The target is the bacterial small ribosomal subunit protein uS9: MNVAERYFEGIGRRKTSTARVRIYTGSKASVVNDVPAEEYFDARGEYADVISPLAISGKEKEMYFTAHVVGGGITGQREAVRLGIARALIEMDETLKPDLRKKGLVTRDPRMVERKKYNRRKARKKPQFSKR

The starting design is a 78-residue minibinder with three helices: ELSDDELVLAMYYKLKDIMKEYREEYGNDELMDKVYDEAMDDFMKMVEEMIKNGGREGLEELYENMDEYVEELIEKNQ

Co-folded model of the target and the binder:
Amino acid sequence: MNVAERYFEGIGRRKTSTARVRIYTGSKASVVNDVPAEEYFDARGEYADVISPLAISGKEKEMYFTAHVVGGGITGQREAVRLGIARALIEMDETLKPDLRKKGLVTRDPRMVERKKYNRRKARKKPQFSKR
Amino acid sequence: ELSDDELVLAMYYKLKDIMKEYREEYGNDELMDKVYDEAMDDFMKMVEEMIKNGGREGLEELYENMDEYVEELIEKNQ
Repeated sequence: MNVAERYFEGIGRRKTSTARVRIYTGSKASVVNDVPAEEYFDARGEYADVISPLAISGKEKEMYFTAHVVGGGITGQREAVRLGIARALIEMDETLKPDLRKKGLVTRDPRMVERKKYNRRKARKKPQFSKR
Repeated sequence: ELSDDELVLAMYYKLKDIMKEYREEYGNDELMDKVYDEAMDDFMKMVEEMIKNGGREGLEELYENMDEYVEELIEKNQ
């Protein structure tokens, strides 16, 4: 079967924290760095804050997430994961974007336009040294 | 010049765009899923190294050479 519906993915950055987040349909426990998310963010209110994009979107009970987070302290990581969840939801359903933005859960378009888009050569299978 | 935050985001979206092109070219979604997951694991490790050790060189090198890198991963996973 096609793989298009396995997960939706988003990236979140906050301070020095970077989170890659995938959301899935189902009611399994969410995880962060292979640890249950409620244990990873175990201070009162932290977990609820992290999953607020799912709660606001009405998906809290039907979706779970996995996150790989690097860098920063716990506050930055929490916010990075939250932002990653929000961006994954927008990838799933762009109509969620206005509500998520209104609640401050996503602040700007995550896509950066690379100014130096250049012609890429796809002839690398038998390369001469390709010049840039 | 790109800040660290901008570099990480630019890398992420460039990889997604390039993988979309390779999926269309090869037509083998299972292979491309394996390649993407491996590339993303390497990307996250490079981001972690940048944060811990300060150097951006690995990320910048990957950014400049992403097509070659992906093609090597495709060869590896065939």

The site spans target strands carrying I11, T18 and V70 among the charged E9, R13, R20 and R22, and extends to P110 and an arginine-rich tail. Nothing here is measured: all structures and outcomes are computed predictions.

## Round 1: L9I

What does moving a side chain's branch point do, as L9I does in helix 1? Predicted affinity hardly changes, and leucine stays. Isoleucine still touches target I11 and adds R13 and P110 as the binder shifts, so extra contacts need not bring a benefit.

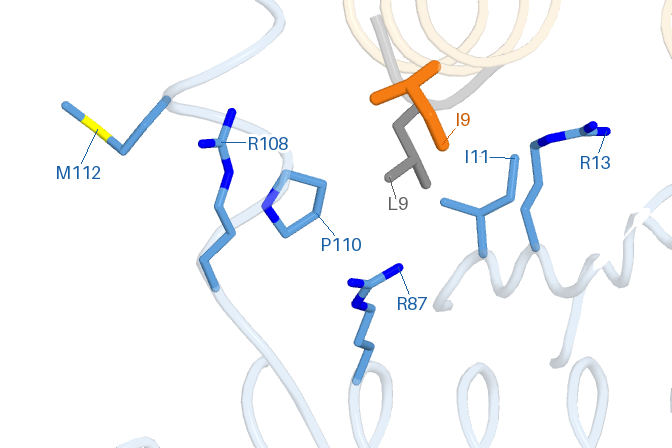
L9I near target I11, R13 and P110, with the old side chain gray, the new one orange and target residues blue. The close-ups each come from a single predicted structure, whose polar contacts are dashed; the text counts only contacts that most of the models share.

## Round 2: D33E+M44Y

How does helix 2 take D33E+M44Y? Predicted affinity falls sharply, and both mutations are dropped. Binder D33 has no lasting contact, while M44 lies against target T18, R20, H68 and V70. A rigid tyrosine may fit poorly there, but the mutant complex cannot be modelled reliably, so the cause is uncertain.

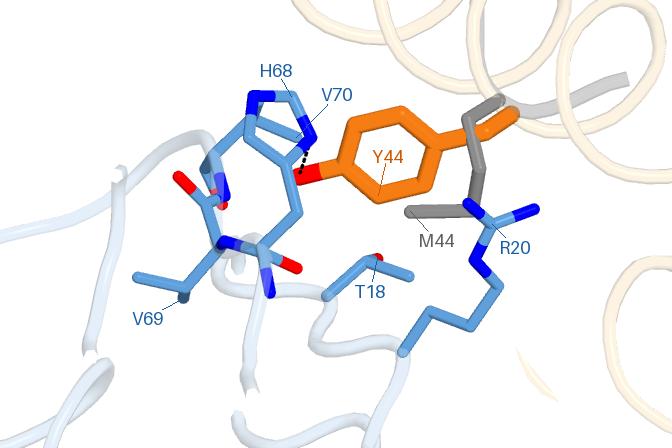
M44Y with target T18, R20, H68 and V70.

## Round 3: Y13E

What if Y13E trades a ring for an acid in helix 1? This is predicted to weaken binding, so tyrosine remains. Its ring rests on target I11, P110 and R111, whereas glutamate finds no stable partner and the binder moves. A small, charged group probably covers this largely nonpolar patch poorly.

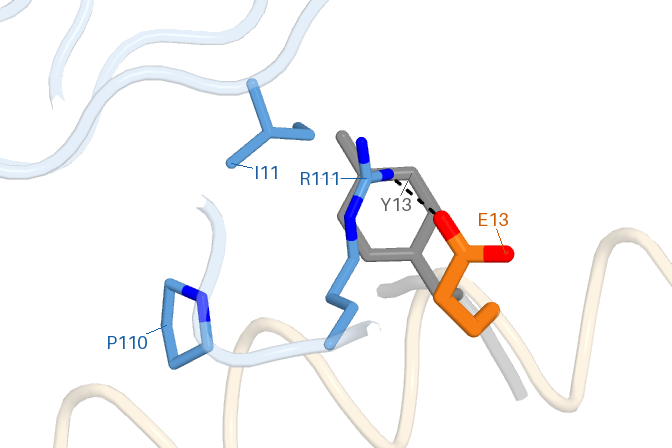
Y13E beside target I11, P110 and R111.

## Round 4: I51D

And an acid in helix 2, with I51D? The predicted gain is large, making this the best design so far. Isoleucine touches target T16 and G71; aspartate keeps T16 and forms a salt bridge with R13. The binder also resettles, bringing its M44 against target A19. Pairing with the positive arginine is the likely source of the gain.

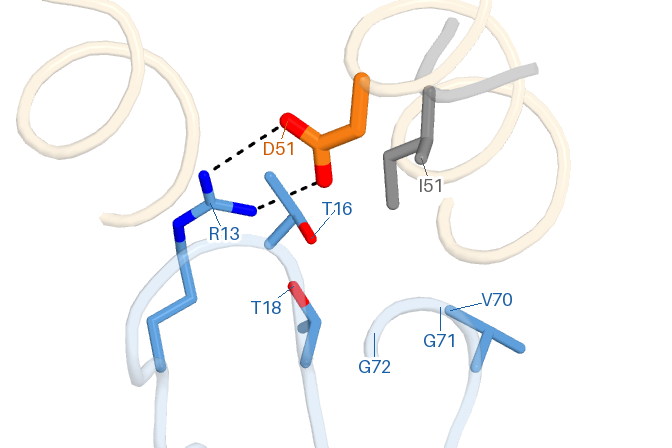
I51D among target R13, T16 and G71.

## Round 5: E48T+Y63F

What comes of E48T+Y63F, in helices 2 and 3? Predicted affinity decreases, and the pair is set aside. Threonine only grazes target V70, which glutamate lies against, while phenylalanine engages target Y118 more fully than tyrosine does. The shifted binder adds tail contacts, but these may not repay the looser fit at V70.

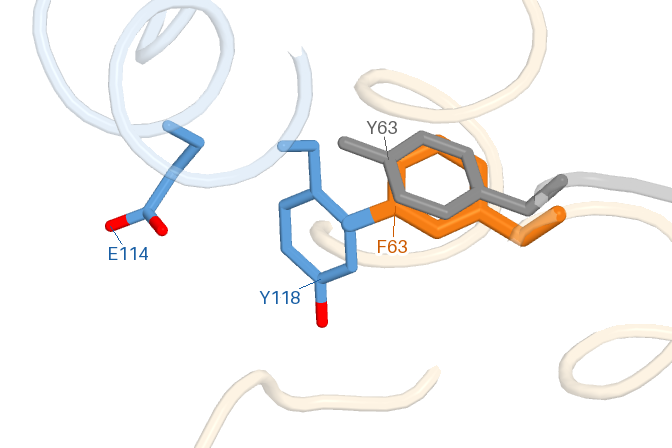
Y63F with target E114 and Y118.

## Round 6: E48D+E72R

How about E48D+E72R, in the same two helices? Predicted affinity rises, and both mutations carry forward. The shorter acid keeps its contact with target V70, and binder position 72 has no regular partner before or after. The binder shifts, but these contacts do not explain the gain.

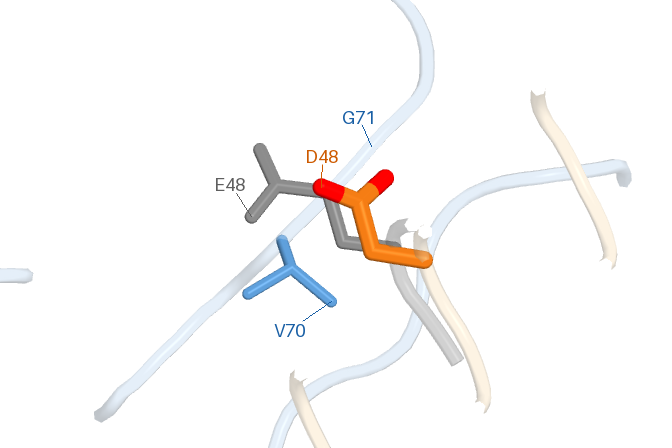
E48D next to target V70 and G71.

## Round 7: Y36V+I74V

What happens when Y36V+I74V shrinks two side chains? The result is a predicted loss, and neither is kept. In helix 2, Y36 lies against target E9 and hydrogen-bonds to it; valine has no hydroxyl and merely brushes target Y7 and R22. In helix 3, V74 adds only a glancing touch on target F129. Losing E9 seems the likelier cause.

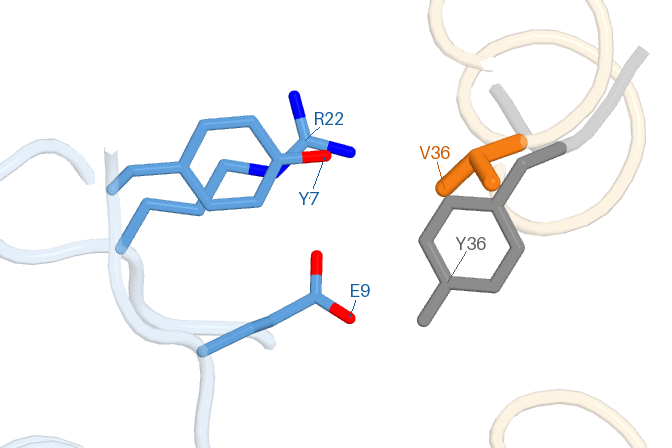
Y36V with target Y7, E9 and R22.

## Round 8: E64D

Does shortening a helix 3 acid with E64D matter? Predicted affinity holds level, and glutamate stays. Neither side chain consistently reaches the target, which fits the indifference.

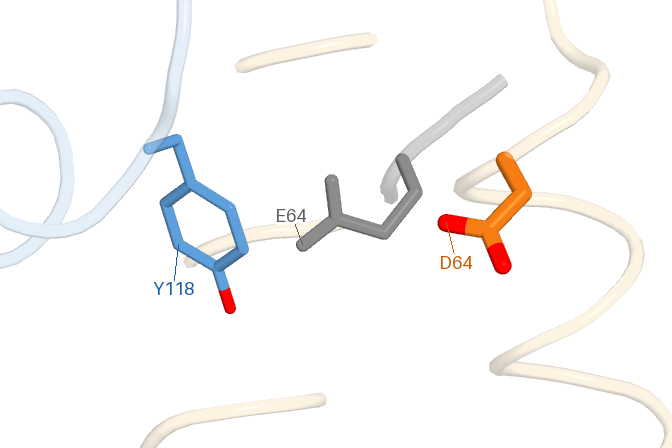
E64D shown with target Y118.

## Round 9: D51I

What if D51I restores the original helix 2 residue? Predicted affinity decreases steeply, so aspartate is retained. Isoleucine still touches target T16 but cannot pair with R13. This lone reversal supports the salt bridge as the reason aspartate is favored.

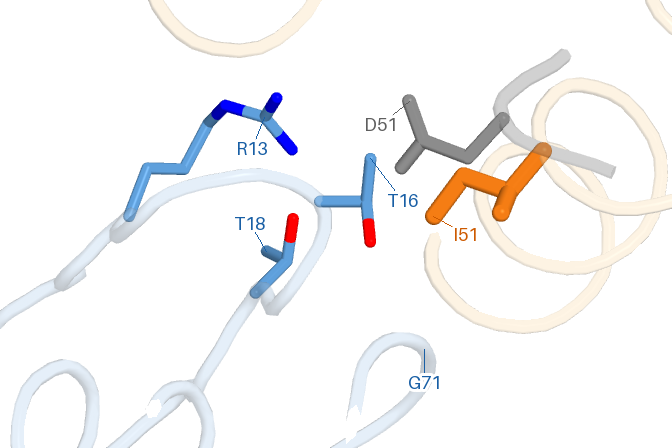
D51I beside target R13, T16 and T18.

## Round 10: A10L+E57K

Where does A10L+E57K lead? The pair is predicted to boost binding and joins the best design so far. In helix 1, leucine reaches target E114, which alanine does not; position 57 in helix 3 stays out of steady contact. Elsewhere, binder Y12 and D41 engage target R20, the latter through a salt bridge, and binder Y22 meets target R124. The added packing may help, though neither mutation is tested alone.

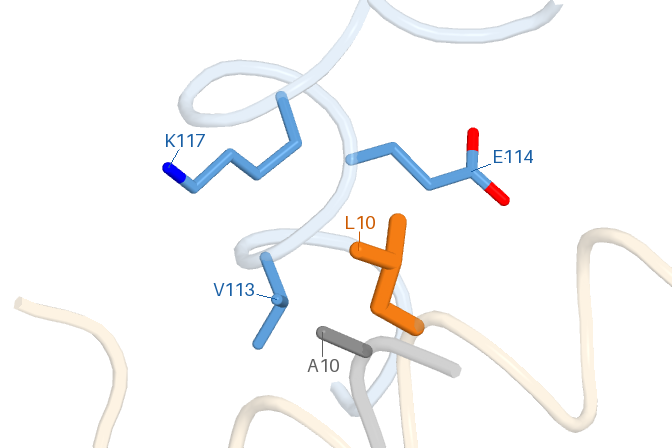
A10L near target V113, E114 and K117.

## Round 11: D5Y+E71K

What does removing two acids with D5Y+E71K do? Predicted binding is about the same, and the pair is not adopted. In helix 1, tyrosine exchanges a salt bridge to target R13 for packing there and a hydrogen bond to R87. In helix 3, position 71 loses a faint touch on target K126. Binder K16 gains a salt bridge to target E9 while binder D41 loses its own, so the trades may cancel.

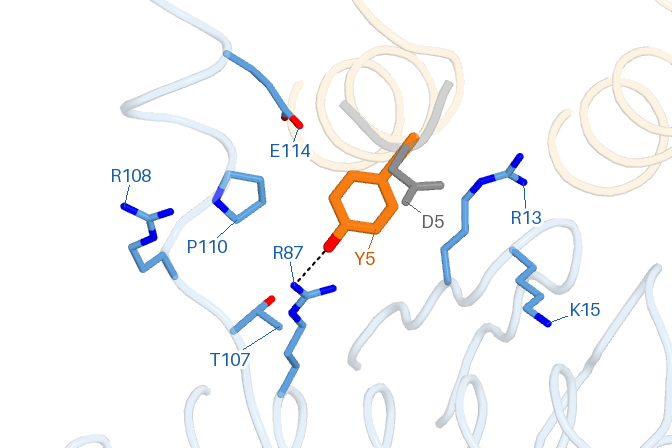
D5Y among target R13, K15 and R87.

## Round 12: D17E+Q78Y

How does D17E+Q78Y fare? It is predicted to diminish binding and is discarded. In helix 1, the mutation removes a close approach to the like-charged target E114, and the terminal tyrosine finds target R132. Both look useful, but binder Y12 and D41 lose target R20 and binder F43 loses target I11, which may cost more.

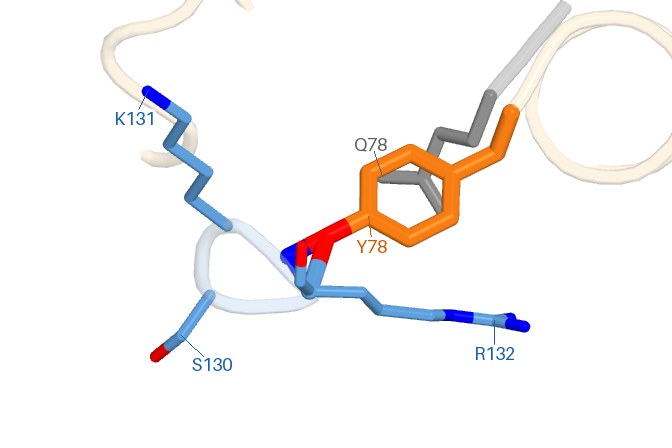
Q78Y with target S130, K131 and R132.

## Round 13: M40Q+Q78D

What about the more polar M40Q+Q78D? Predicted affinity falls, and neither mutation stays. In helix 2, glutamine lies against target R20 as methionine does, while the terminal residue remains unengaged. Binder Y12 loses R20, although new contacts form at target F129. Methionine may better suit the arginine's hydrocarbon stem, but the pairing leaves that open.

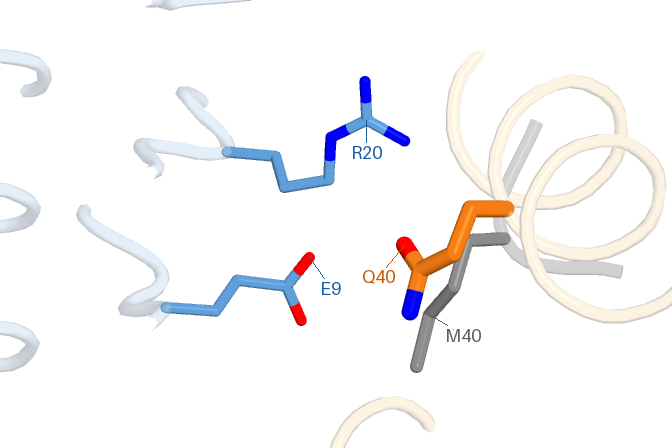
M40Q beside target E9 and R20.

## Round 14: K20E+N28D

What does extra negative charge from K20E+N28D bring? A predicted loss follows, so the pair is left behind. Neither position, in helix 1 and the following loop, holds the target before or after. The effect may be indirect, since the binder shifts and sheds contacts with target R20 and I11.

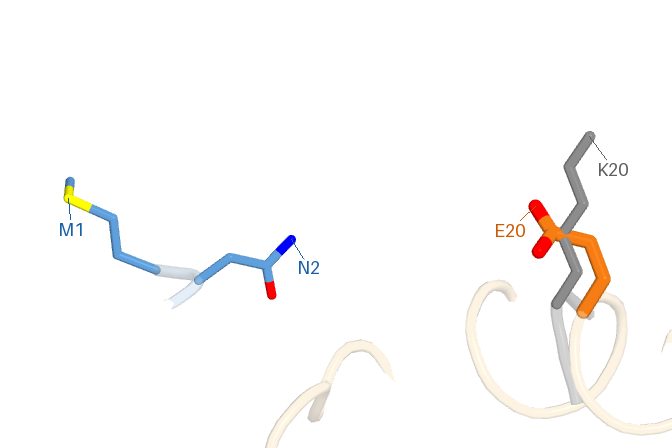
K20E shown with target M1 and N2.

## Round 15: M44F

How does helix 2 respond to M44F alone? The mutation is predicted to weaken binding, and methionine stays. Phenylalanine keeps target T18, A19 and R20 and gains I11, but gives up H68 and V70. Binder Y12 and F43 also lose contacts. As round 2 hints, a flexible chain seems to fit this surface better than a ring.

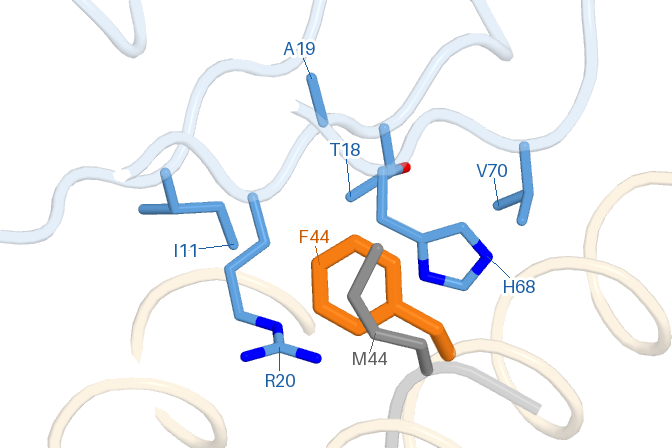
M44F among target I11, T18, R20, H68 and V70.

## Round 16: G27E+D51I

What results from G27E+D51I? The predicted loss is large, and both are rejected. Loop position 27 has no stable contact either way. Isoleucine lies against target T16, V70 and G71 in a shifted complex, yet that broader packing apparently cannot replace the salt bridge to R13, in line with round 9.

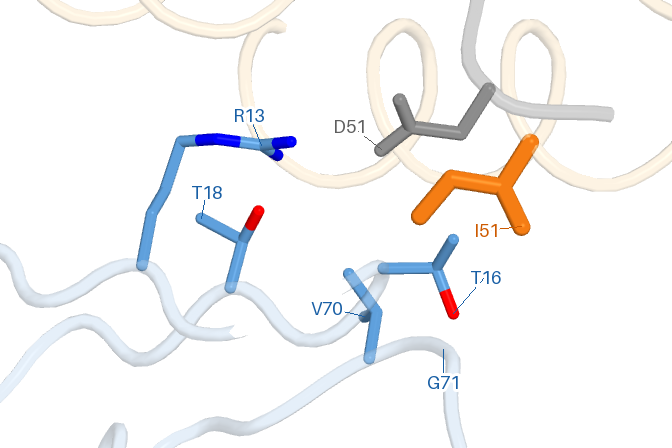
D51I with target R13, T16, V70 and G71.

## Round 17: Y12G+Y13Q

What if Y12G+Y13Q replaces two neighboring rings in helix 1? Predicted affinity falls a long way, so both tyrosines remain. Binder Y12 hydrogen-bonds to target E9 and lies across E9, I11 and R20; glycine scarcely reaches I11. Position 13 moves from target P110 to R111. Lost aromatic packing is a plausible cause, and glycine may also loosen the helix, but each mutation's share is unknown.

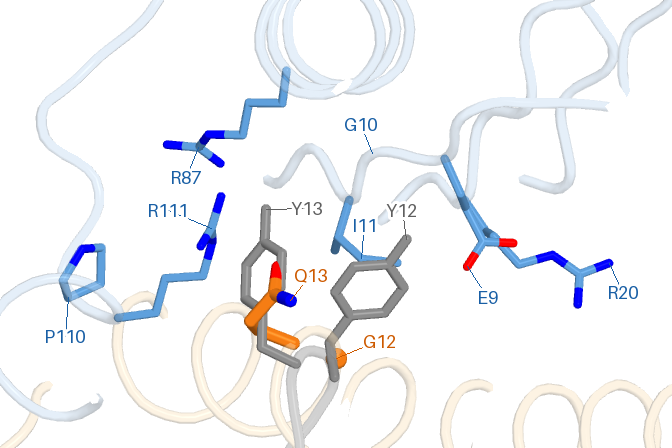
Y12G+Y13Q near target E9, I11, R20, P110 and R111.

## Round 18: E6D+N28D

And what of E6D+N28D? Predicted affinity is essentially unchanged, and the pair is not taken up. In helix 1, position 6 leaves target V113 for P110 and a salt bridge with R108, while loop position 28 stays free. Contacts lost at target R20 and I11 may offset the new ones.

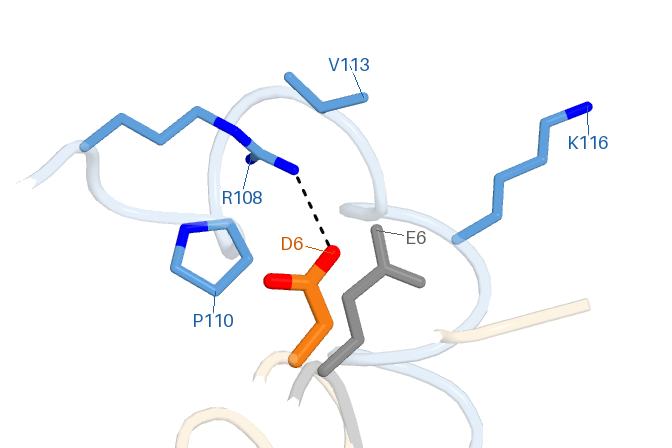
E6D beside target R108, P110 and V113.

## What this target wants

The best design overall comes from round 10 and carries A10L+E48D+I51D+E57K+E72R, with a confidently modelled interface and a large predicted gain over the start: ELSDDELVLLMYYKLKDIMKEYREEYGNDELMDKVYDEAMDDFMKMVDEMDKNGGRKGLEELYENMDEYVERLIEKNQ

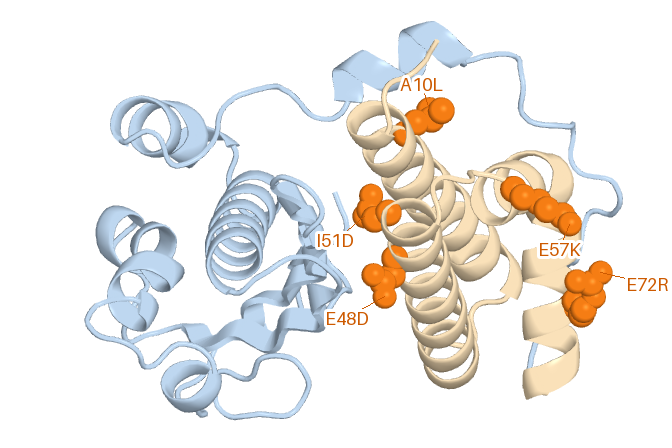
The final complex, with the target pale blue, the binder pale orange and side chains that differ from the start as orange spheres.

The predictions most clearly favor aspartate at binder position 51, facing target R13. They also favor flexible methionine at 44, across target T18, R20, H68 and V70, and tyrosine at 13, against target P110.

Paired mutations give less certain support to tyrosines at binder positions 12 and 36, both hydrogen-bonding to target E9, and to methionine at 40, leucine at 10 and aspartate at 48. Binder K57 and R72 arrive in favorable pairs but have no evident interface role.

The predictions disfavor isoleucine at 51, rings at 44, an acid at 13 and small replacements for the tyrosines facing target E9. They tend to favor preserving the contacts around target I11 and R20 over adding new ones at the far end of the tail.